# Designing a minibinder against a Cytophagales response regulator

Target, a Cytophagales response regulator or possibly one domain of it: MHILVVDDLITDRFIVKKILQPEYHVTTLASAREAMAFASTRPFDIAILNVMLKDDLDGIDLLQDLREMKGPSFQAFAITCHVDDRRASLLLDSGFVEILKKPFDKDLFNRLLTKYRPAPTLVDAPKLRRRAA

Starting binder: GLTDEEILEIKFLKIEKIFKKNGIDVNDKIKLYKYLAFLWRRYQYKKEGKKFTKEDKEKEFPDFNLDENLIKLFFN

This is the structural model for those sequences.
């Protein structure tokens, strides 16, 4: 699984990458411009987009642009320092499937991600617990 | 020299070491993140030739009471 992280704060990018990289393939980018350039040539499964990339809702605009380019090939998680009911509704209506609050919580992310991971069907790890159908 | 990512790695490892030595949970991601962001911001000020004042700290990190004795350990 490849996770794209877009956040203009280098410490936030560093922390998320440090936390996730042992388990996932992680690419961190600083801007919407970098994200669009990357997405034009590379696939990813999950995008974690900081909602406020420059004191504005640039994360919503980025999602719209990514969705136009990539279609339904990925799921988008919003990450933000602050969320109220109005902002949460706006983010969900914009196409984010989950809203994460800073600081990044790996355990919560992993639990939420189970909705979007393909179930192991045959090949992967014989050690994985099978889920009851 | 060092890239920004290499400097962040050094600071991150220092934080983990100091947390461990002082009985602070190294898995406390909230506290770890705040110390990393603080140390990185001080590094940025130093790189620009600016002083990072108490007023700057209070403006940028208003909700986190940093332990000053712990901070001193990062700057031996």
């Amino acid at each position: 699984m490849h996770i794209l992280v877009v956040d203009d704060l280098i410490t936030d990018r560093f922390i998320v990458k440090k936390i996730l990289q042992p388990e996932y393939h992680v690419t961190t980018l600083a801007s919407a411009r970098e994200a669009m350039a990357f997405a034009s040539t590379r696939p990813f499964d999950i995008a974690i987009l900081n909602v406020m990339l420059k004191d504005d809702l640039d994360g919503i605009d980025l999602l719209q642009d990514l969705r136009e380019m990539k279609g339904p090939s990925f799921q988008a998680f919003a990450i933000t320092c602050h969320v109220d009911d109005r902002r949460a509704s706006l983010l969900l209506d914009s196409g984010f499937v989950e809203i994460l609050k800073k600081p990044f919580d790996k355990d919560l992310f992993n639990r939420l991600l189970t909705k979007y991971r393909p179930a192991p069907t045959l090949v992967d790890a014989p050690k994985l617990r099978r889920r009851a159908a | 020299g060092l890239t920004d990512e290499e400097i962040l790695e050094i600071k991150f490892l220092k934080i983990e070491k100091i947390f461990k030595k002082n009985g602070i949970d190294v898995n406390d991601k909230i506290k770890l993140y705040k110390y990393l962001a603080f140390l990185w911001r001080r590094y940025q000020y130093k790189k620009e030739g600016k002083k990072f004042t108490k007023e700057d700290k209070e403006k940028e990190f208003p909700d986190f009471n940093l332990d000053e004795n712990l901070i001193k350990l990062f700057f031996n």

Every structure and effect described here comes from computational prediction, and none has been confirmed by experiment.

## A37I/W40F

With A37I/W40F, the binder is likely on par with the incumbent, which is the starting design. On binder helix 2, Ala37 only grazes target Thr11, whereas Ile37 rests against target Ile15. Phe40 covers target Ile10 and Thr11 as Trp40 does, suggesting that a smaller ring can serve here. Neither substitution is kept.

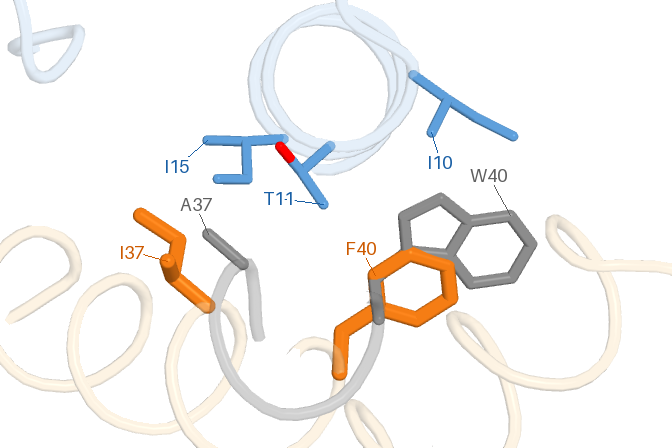
A37I/W40F near target Ile10, Thr11 and Ile15, with old side chains in gray, new ones in orange and target residues in blue. The close-ups each come from a single predicted structure, whose polar contacts are dashed; the text follows the consensus of the predictions, so the two can differ.

## L8M/E9D/L36Y

As long as L8M/E9D/L36Y is included, the binder is predicted to underperform the incumbent. In the incumbent, Leu8 and Leu36 flank target Phe14, and Glu9 forms a salt bridge with target Lys18. The mutant cannot be placed reliably, so its contacts are unknown. Crowding by tyrosine or the shorter reach of aspartate could be responsible.

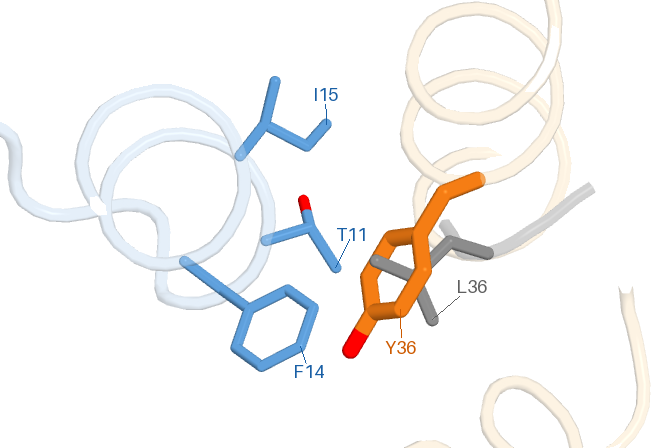
L36Y beside target Thr11, Phe14 and Ile15.

## D4N

Introducing D4N should leave binding to the target intact. Asp4, on binder helix 1, only brushes target Ile10, so its charge may matter little. The mutant's placement is uncertain, however, which makes this reading tentative. Asp4 stays.

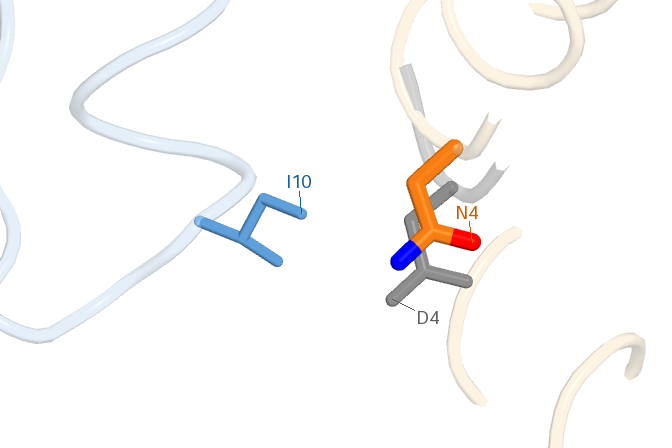
D4N near target Ile10.

## L8I/K29Y

L8I/K29Y likely makes a far better binder than the incumbent. Ile8 retains the contacts of Leu8 with target Ile10 and Phe14 and adds target Thr11. On binder helix 2, Tyr29 replaces lysine against target Ile19, offering a broad ring to a hydrophobic side chain. Either or both could explain the gain, and this mutant becomes the incumbent.

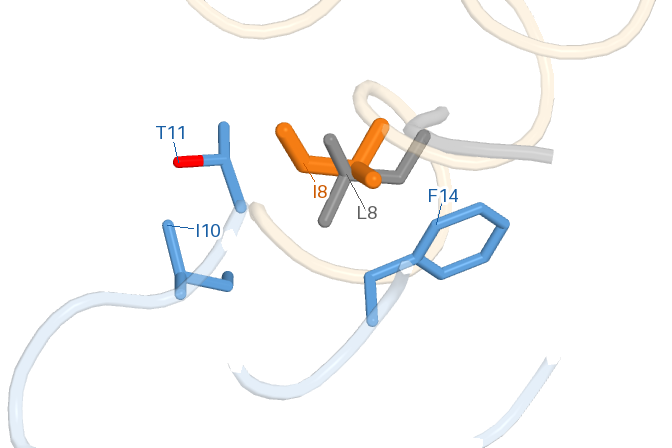
L8I among target Ile10, Thr11 and Phe14.

## A37K

With A37K included, the binder is expected to outbind the incumbent. Where alanine hardly reaches target Thr11, Lys37 lies against it and forms a salt bridge with target Asp12. Lysine seems to suit both neighbours, with a hydrocarbon stem for the threonine and a positive tip for the aspartate. A37K is carried forward.

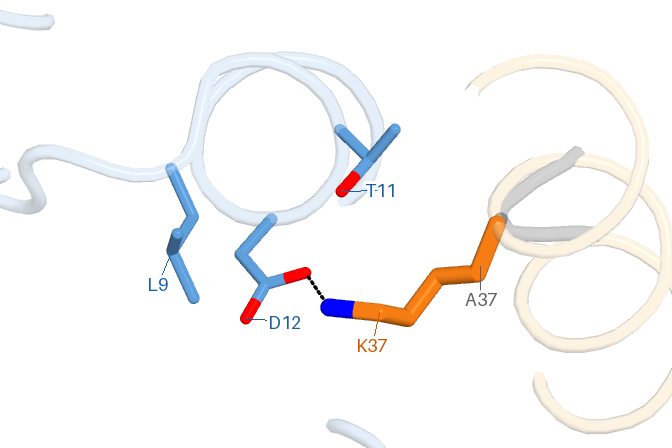
A37K with target Leu9, Thr11 and Asp12.

## I30L

Introducing I30L is predicted to leave binding essentially unchanged. On binder helix 2, both isoleucine and leucine lean on Pro103 in a target loop, which apparently accepts either hydrophobic shape. The incumbent keeps Ile30.

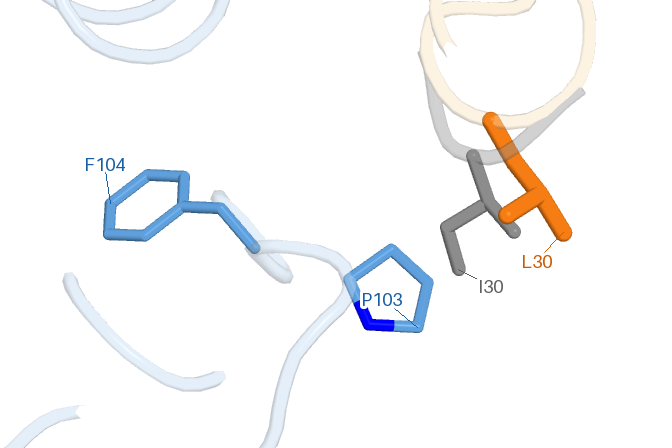
I30L beside target Pro103 and Phe104.

## Y29K

The reversion Y29K likely gives a poorer binder than the incumbent. Lys29 still reaches target Ile19, but binder Phe12 loses touch with target Ile15. A flexible, charged chain probably covers this hydrophobic patch less well than a ring does. Made alone, this substitution shows that Tyr29 contributes in its own right, and the tyrosine stays.

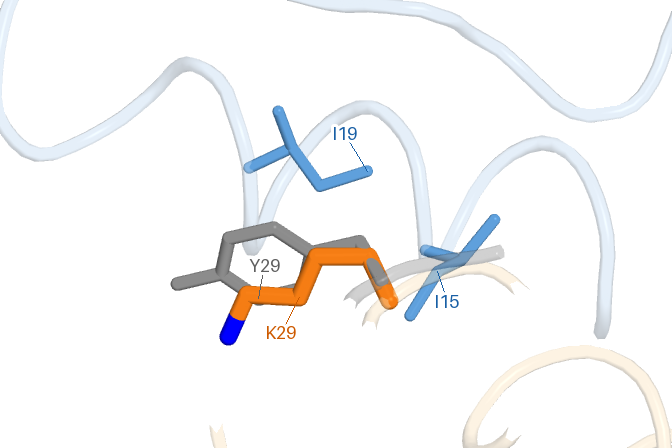
Y29K near target Ile15 and Ile19.

## E9R/I30D/K37S

As long as it carries E9R/I30D/K37S, the binder should underperform the incumbent. Arg9 forfeits the salt bridge to target Lys18, and Ser37 the one to target Asp12. Asp30 makes only glancing contact with target Pro103, where isoleucine fits closely. Each loss is a plausible cause, and the mutant is set aside.

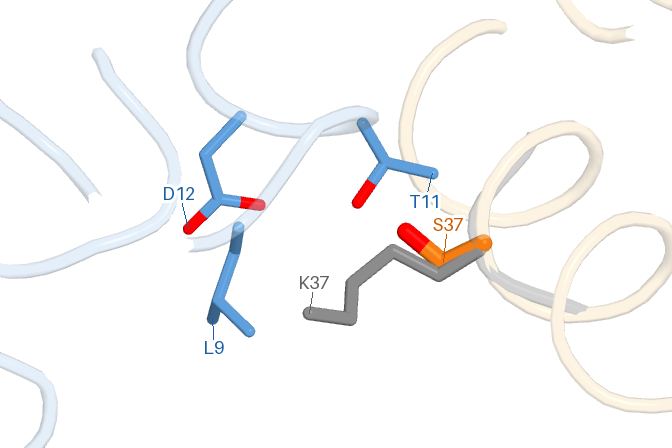
K37S with target Leu9, Thr11 and Asp12.

## Y33K

Introducing Y33K is predicted to lower binding sharply. Tyr33, on binder helix 2, hydrogen-bonds to target Asp12 and touches target Ile15 and Pro103. Lys33 forms a salt bridge with Asp12 but lets go of Pro103, while binder Lys37 loses its own bridge to Asp12. The new charge therefore seems only to replace an existing pairing, at the cost of the ring's packing. Tyr33 is retained.

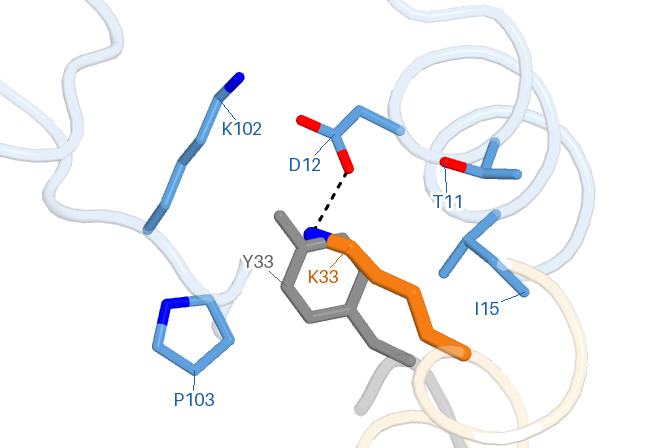
Y33K among target Asp12, Ile15 and Pro103.

## Y29S/L36G/N69K

Y29S/L36G/N69K likely yields a far poorer binder than the incumbent. Ser29 still touches target Ile19 and hydrogen-bonds to the backbone of target Phe104, but Gly36 gives up leucine's hold on target Thr11 and Phe14. Position 69, on binder helix 4, makes no lasting contact with either residue in place. Binder Tyr33 also loses its hydrogen bond to target Asp12. The lost hydrophobic bulk probably outweighs the new polar contacts, and nothing is kept.

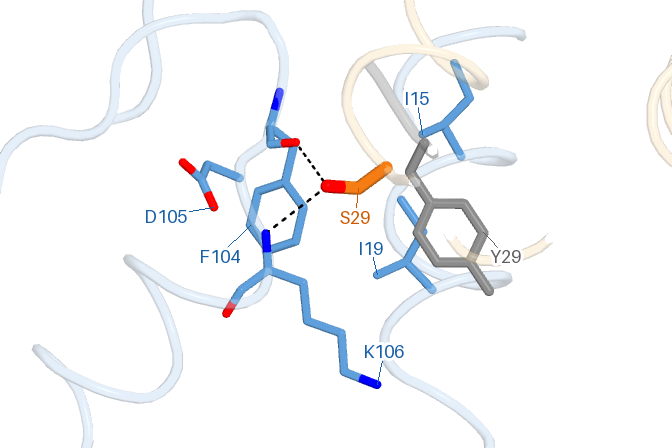
Y29S near target Ile15, Ile19 and Phe104.

## Y29K/K37L/K57F

With Y29K/K37L/K57F included, the binder is expected to fall far below the incumbent. Lys29, already unfavorable alone, again takes the ring away from target Ile19. Leu37 touches target Thr11 but cannot pair with target Asp12, which plausibly deepens the loss. Position 57, on binder helix 3, has no stable contact with the target before or after. The incumbent stands.

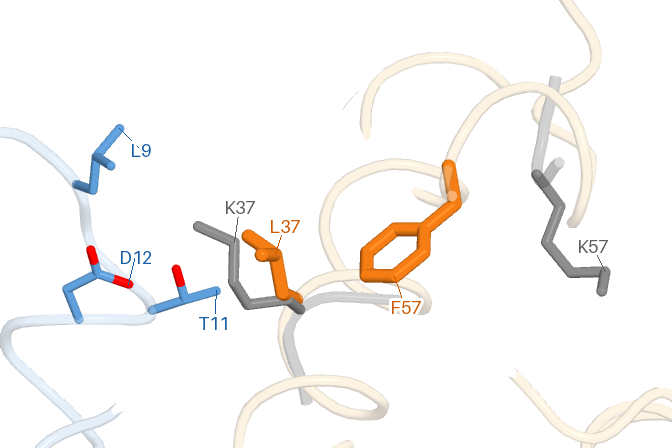
K37L/K57F, with target Leu9, Thr11 and Asp12 drawn.

## L13K/Y33W/K57R

Introducing L13K/Y33W/K57R is predicted to raise binding to the target. Like tyrosine, Trp33 hydrogen-bonds to target Asp12 and lies against target Ile15 and Pro103. Binder positions 13 and 57 do not engage the target consistently in either form. The larger ring may fill the site better, but the contacts do not explain the gain, and no substitution is tested alone. All three enter the incumbent.

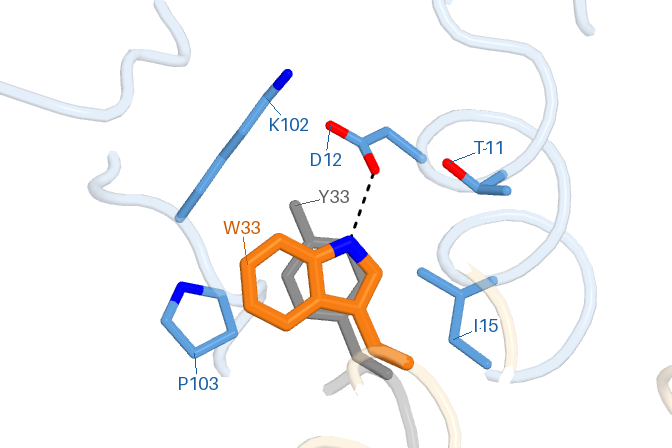
Y33W among target Asp12, Ile15 and Pro103.

## E48K/K50R

E48K/K50R likely leaves the binder level with the incumbent. Position 48 on binder helix 2 and position 50 in the following loop both stay clear of the target, which may be why even a charge reversal has little effect. The pair is not adopted.

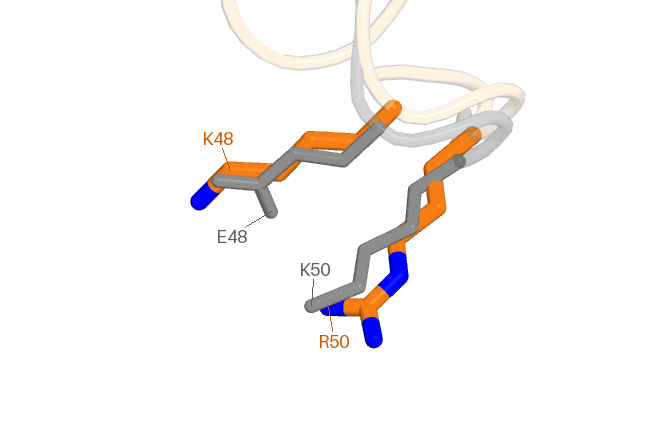
E48K/K50R, with no target residue close enough to draw.

## K50R/N65D/N76Q

As long as K50R/N65D/N76Q is included, the binder should track the incumbent closely. These are mild substitutions in binder loops, and neither the old nor the new side chains settle against the target. The incumbent is unchanged.

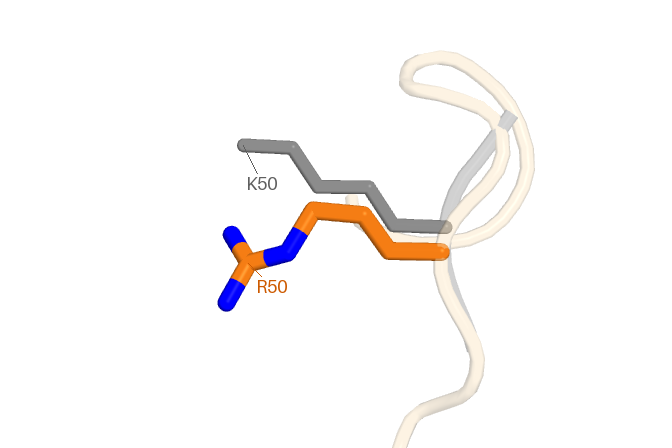
K50R, with no target residue near enough to show.

## W33Y/K37E/K50R

Introducing W33Y/K37E/K50R is expected to lower binding greatly. Tyr33 preserves the contacts of tryptophan, and Arg50 remains off the interface. Glu37 still touches target Thr11, but puts a negative charge beside target Asp12 where lysine forms a salt bridge. Repulsion is a likely cause, although the smaller ring at binder position 33 may contribute. The mutant is dropped.

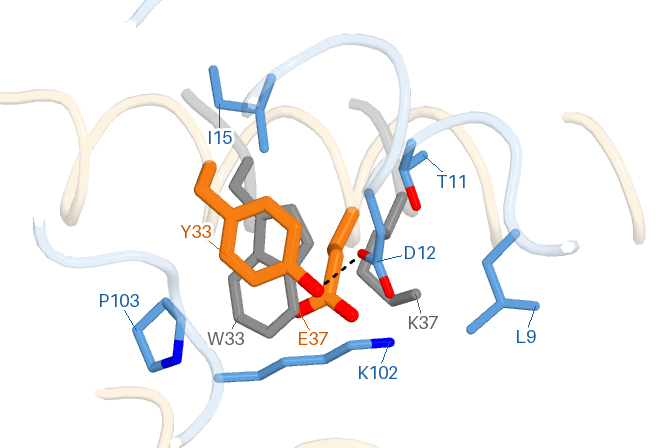
W33Y/K37E around target Thr11, Asp12, Ile15 and Pro103.

## F12A/Y29K/R57F

With F12A/Y29K/R57F, the binder is likely poorer than the incumbent. Phe12, on binder helix 1, spans target Phe14, Ile15 and Lys18, while Ala12 reaches only Phe14. Tyr29 in this incumbent covers target Ile15 and Ile19, and Lys29 keeps only Ile19. Binder position 57 remains uninvolved. Binder Leu32 picks up Ile15 and Lys18, perhaps compensating in part. Since Y29K is unfavorable alone, the cost of F12A is unclear. None is retained.

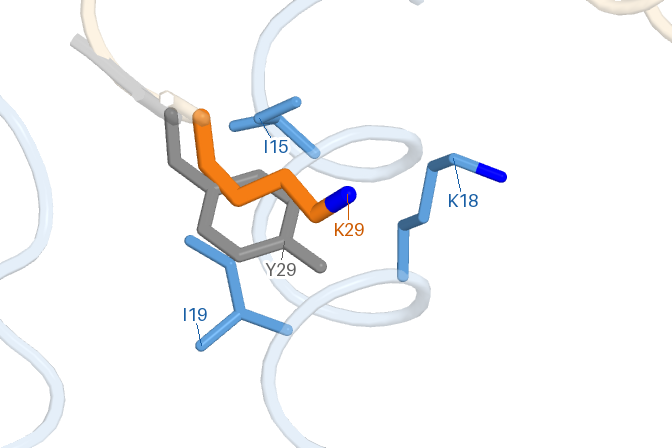
Y29K near target Ile15, Lys18 and Ile19.

## E5S/F12L/L36A

As long as E5S/F12L/L36A is present, the binder is predicted to underperform the incumbent by a wide margin. In the incumbent, Glu5 only skims target Ile10 and Arg13, but Phe12 and Leu36 both press on target Phe14. Shrinking them together may leave that ring poorly covered, although no dependable arrangement of the mutant complex emerges to check this. The incumbent remains.

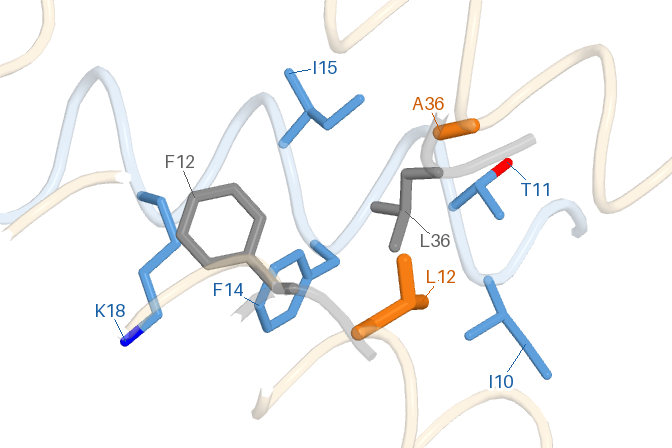
F12L/L36A with target Thr11, Phe14, Ile15 and Lys18.

## I8L/W33R

Introducing I8L/W33R should lower binding to the target. Leu8 holds target Ile10 and Phe14 but loses target Thr11. Arg33 forms a salt bridge with target Asp12 and still touches target Ile15 and Pro103. As with lysine, a charge at binder position 33 seems a poor trade for an aromatic ring, though I8L may share the cost. Both are discarded.

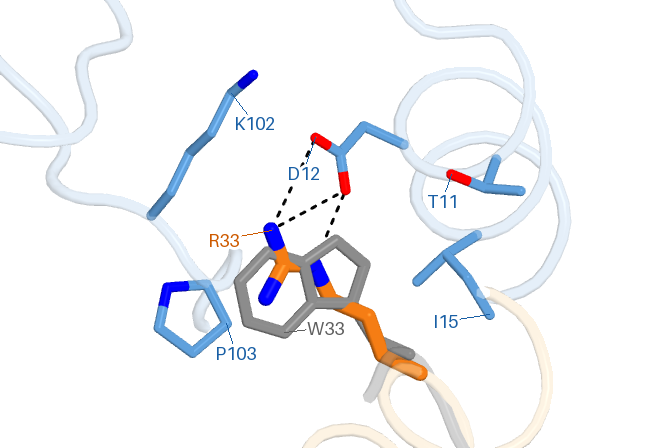
W33R among target Asp12, Ile15 and Pro103.

## Y29W/L36Q

Y29W/L36Q likely makes a far poorer binder than the incumbent. The binder docks differently, with Trp29 leaving target Ile19 for Thr11, Phe14 and Ile15. Gln36 abandons target Phe14 for Leu9 and Ile10, and hydrogen-bonds to the target backbone at Ile10 and Thr11. An oversized ring, a polar group at a hydrophobic site, or both may disrupt the original fit. The mutant is not kept.

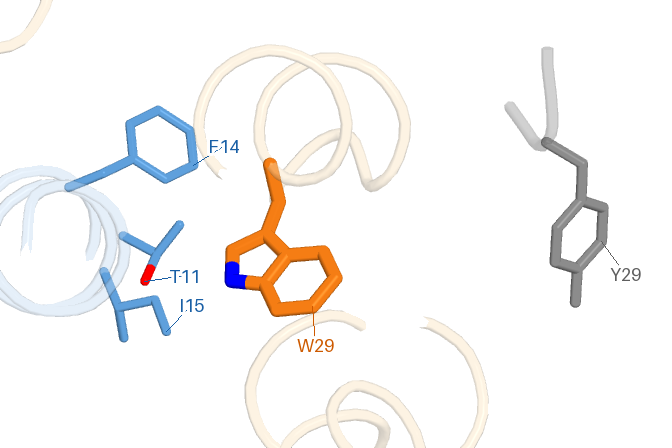
Y29W near target Thr11, Phe14 and Ile15, with the old binder laid onto the new pose.

## The final design and what the target favors

The best design overall carries L8I/L13K/K29Y/Y33W/A37K/K57R. It is predicted to bind far better than the starting design, and its interface is modelled with confidence.

Final binder: GLTDEEIIEIKFKKIEKIFKKNGIDVNDYIKLWKYLKFLWRRYQYKKEGKKFTKEDREKEFPDFNLDENLIKLFFN

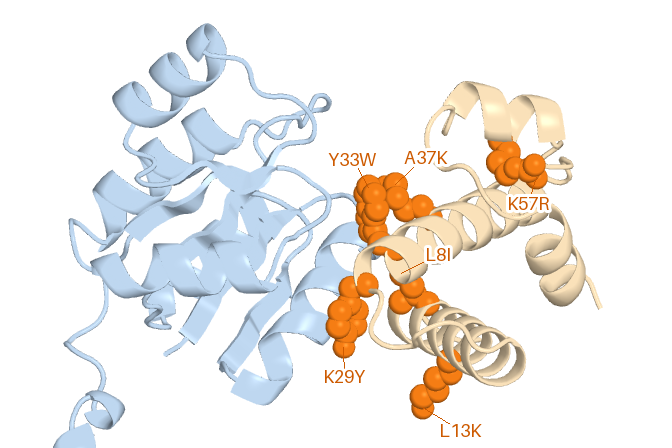
The whole final complex, with the target in pale blue, the binder in pale orange and side chains that differ from the start as orange spheres.

The predictions favor hydrophobic coverage of the target helix bearing Ile10, Thr11, Phe14, Ile15 and Ile19. Binder Ile8, Phe12 and Leu36 surround target Phe14, and binder Tyr29 covers target Ile15 and Ile19. Binder position 30 accepts isoleucine or leucine against target Pro103. Trp40 caps target Ile10 and Thr11, and phenylalanine appears tolerable there.

Around target Asp12, the favored arrangement is an aromatic hydrogen-bond donor at binder position 33, tryptophan in the best design, with lysine at position 37 supplying the salt bridge. Binder Glu9 provides the complementary charge for target Lys18.

The predictions argue most directly against lysine at binder positions 29 and 33. Evidence from combined substitutions also discourages an acid at 30 or 37, arginine at 9 or 33, a smaller side chain at 12, and replacing Leu36 with something small, polar or bulky. The substitutions tried at binder positions 48, 50, 65 and 76, away from the interface, offer no predicted gain.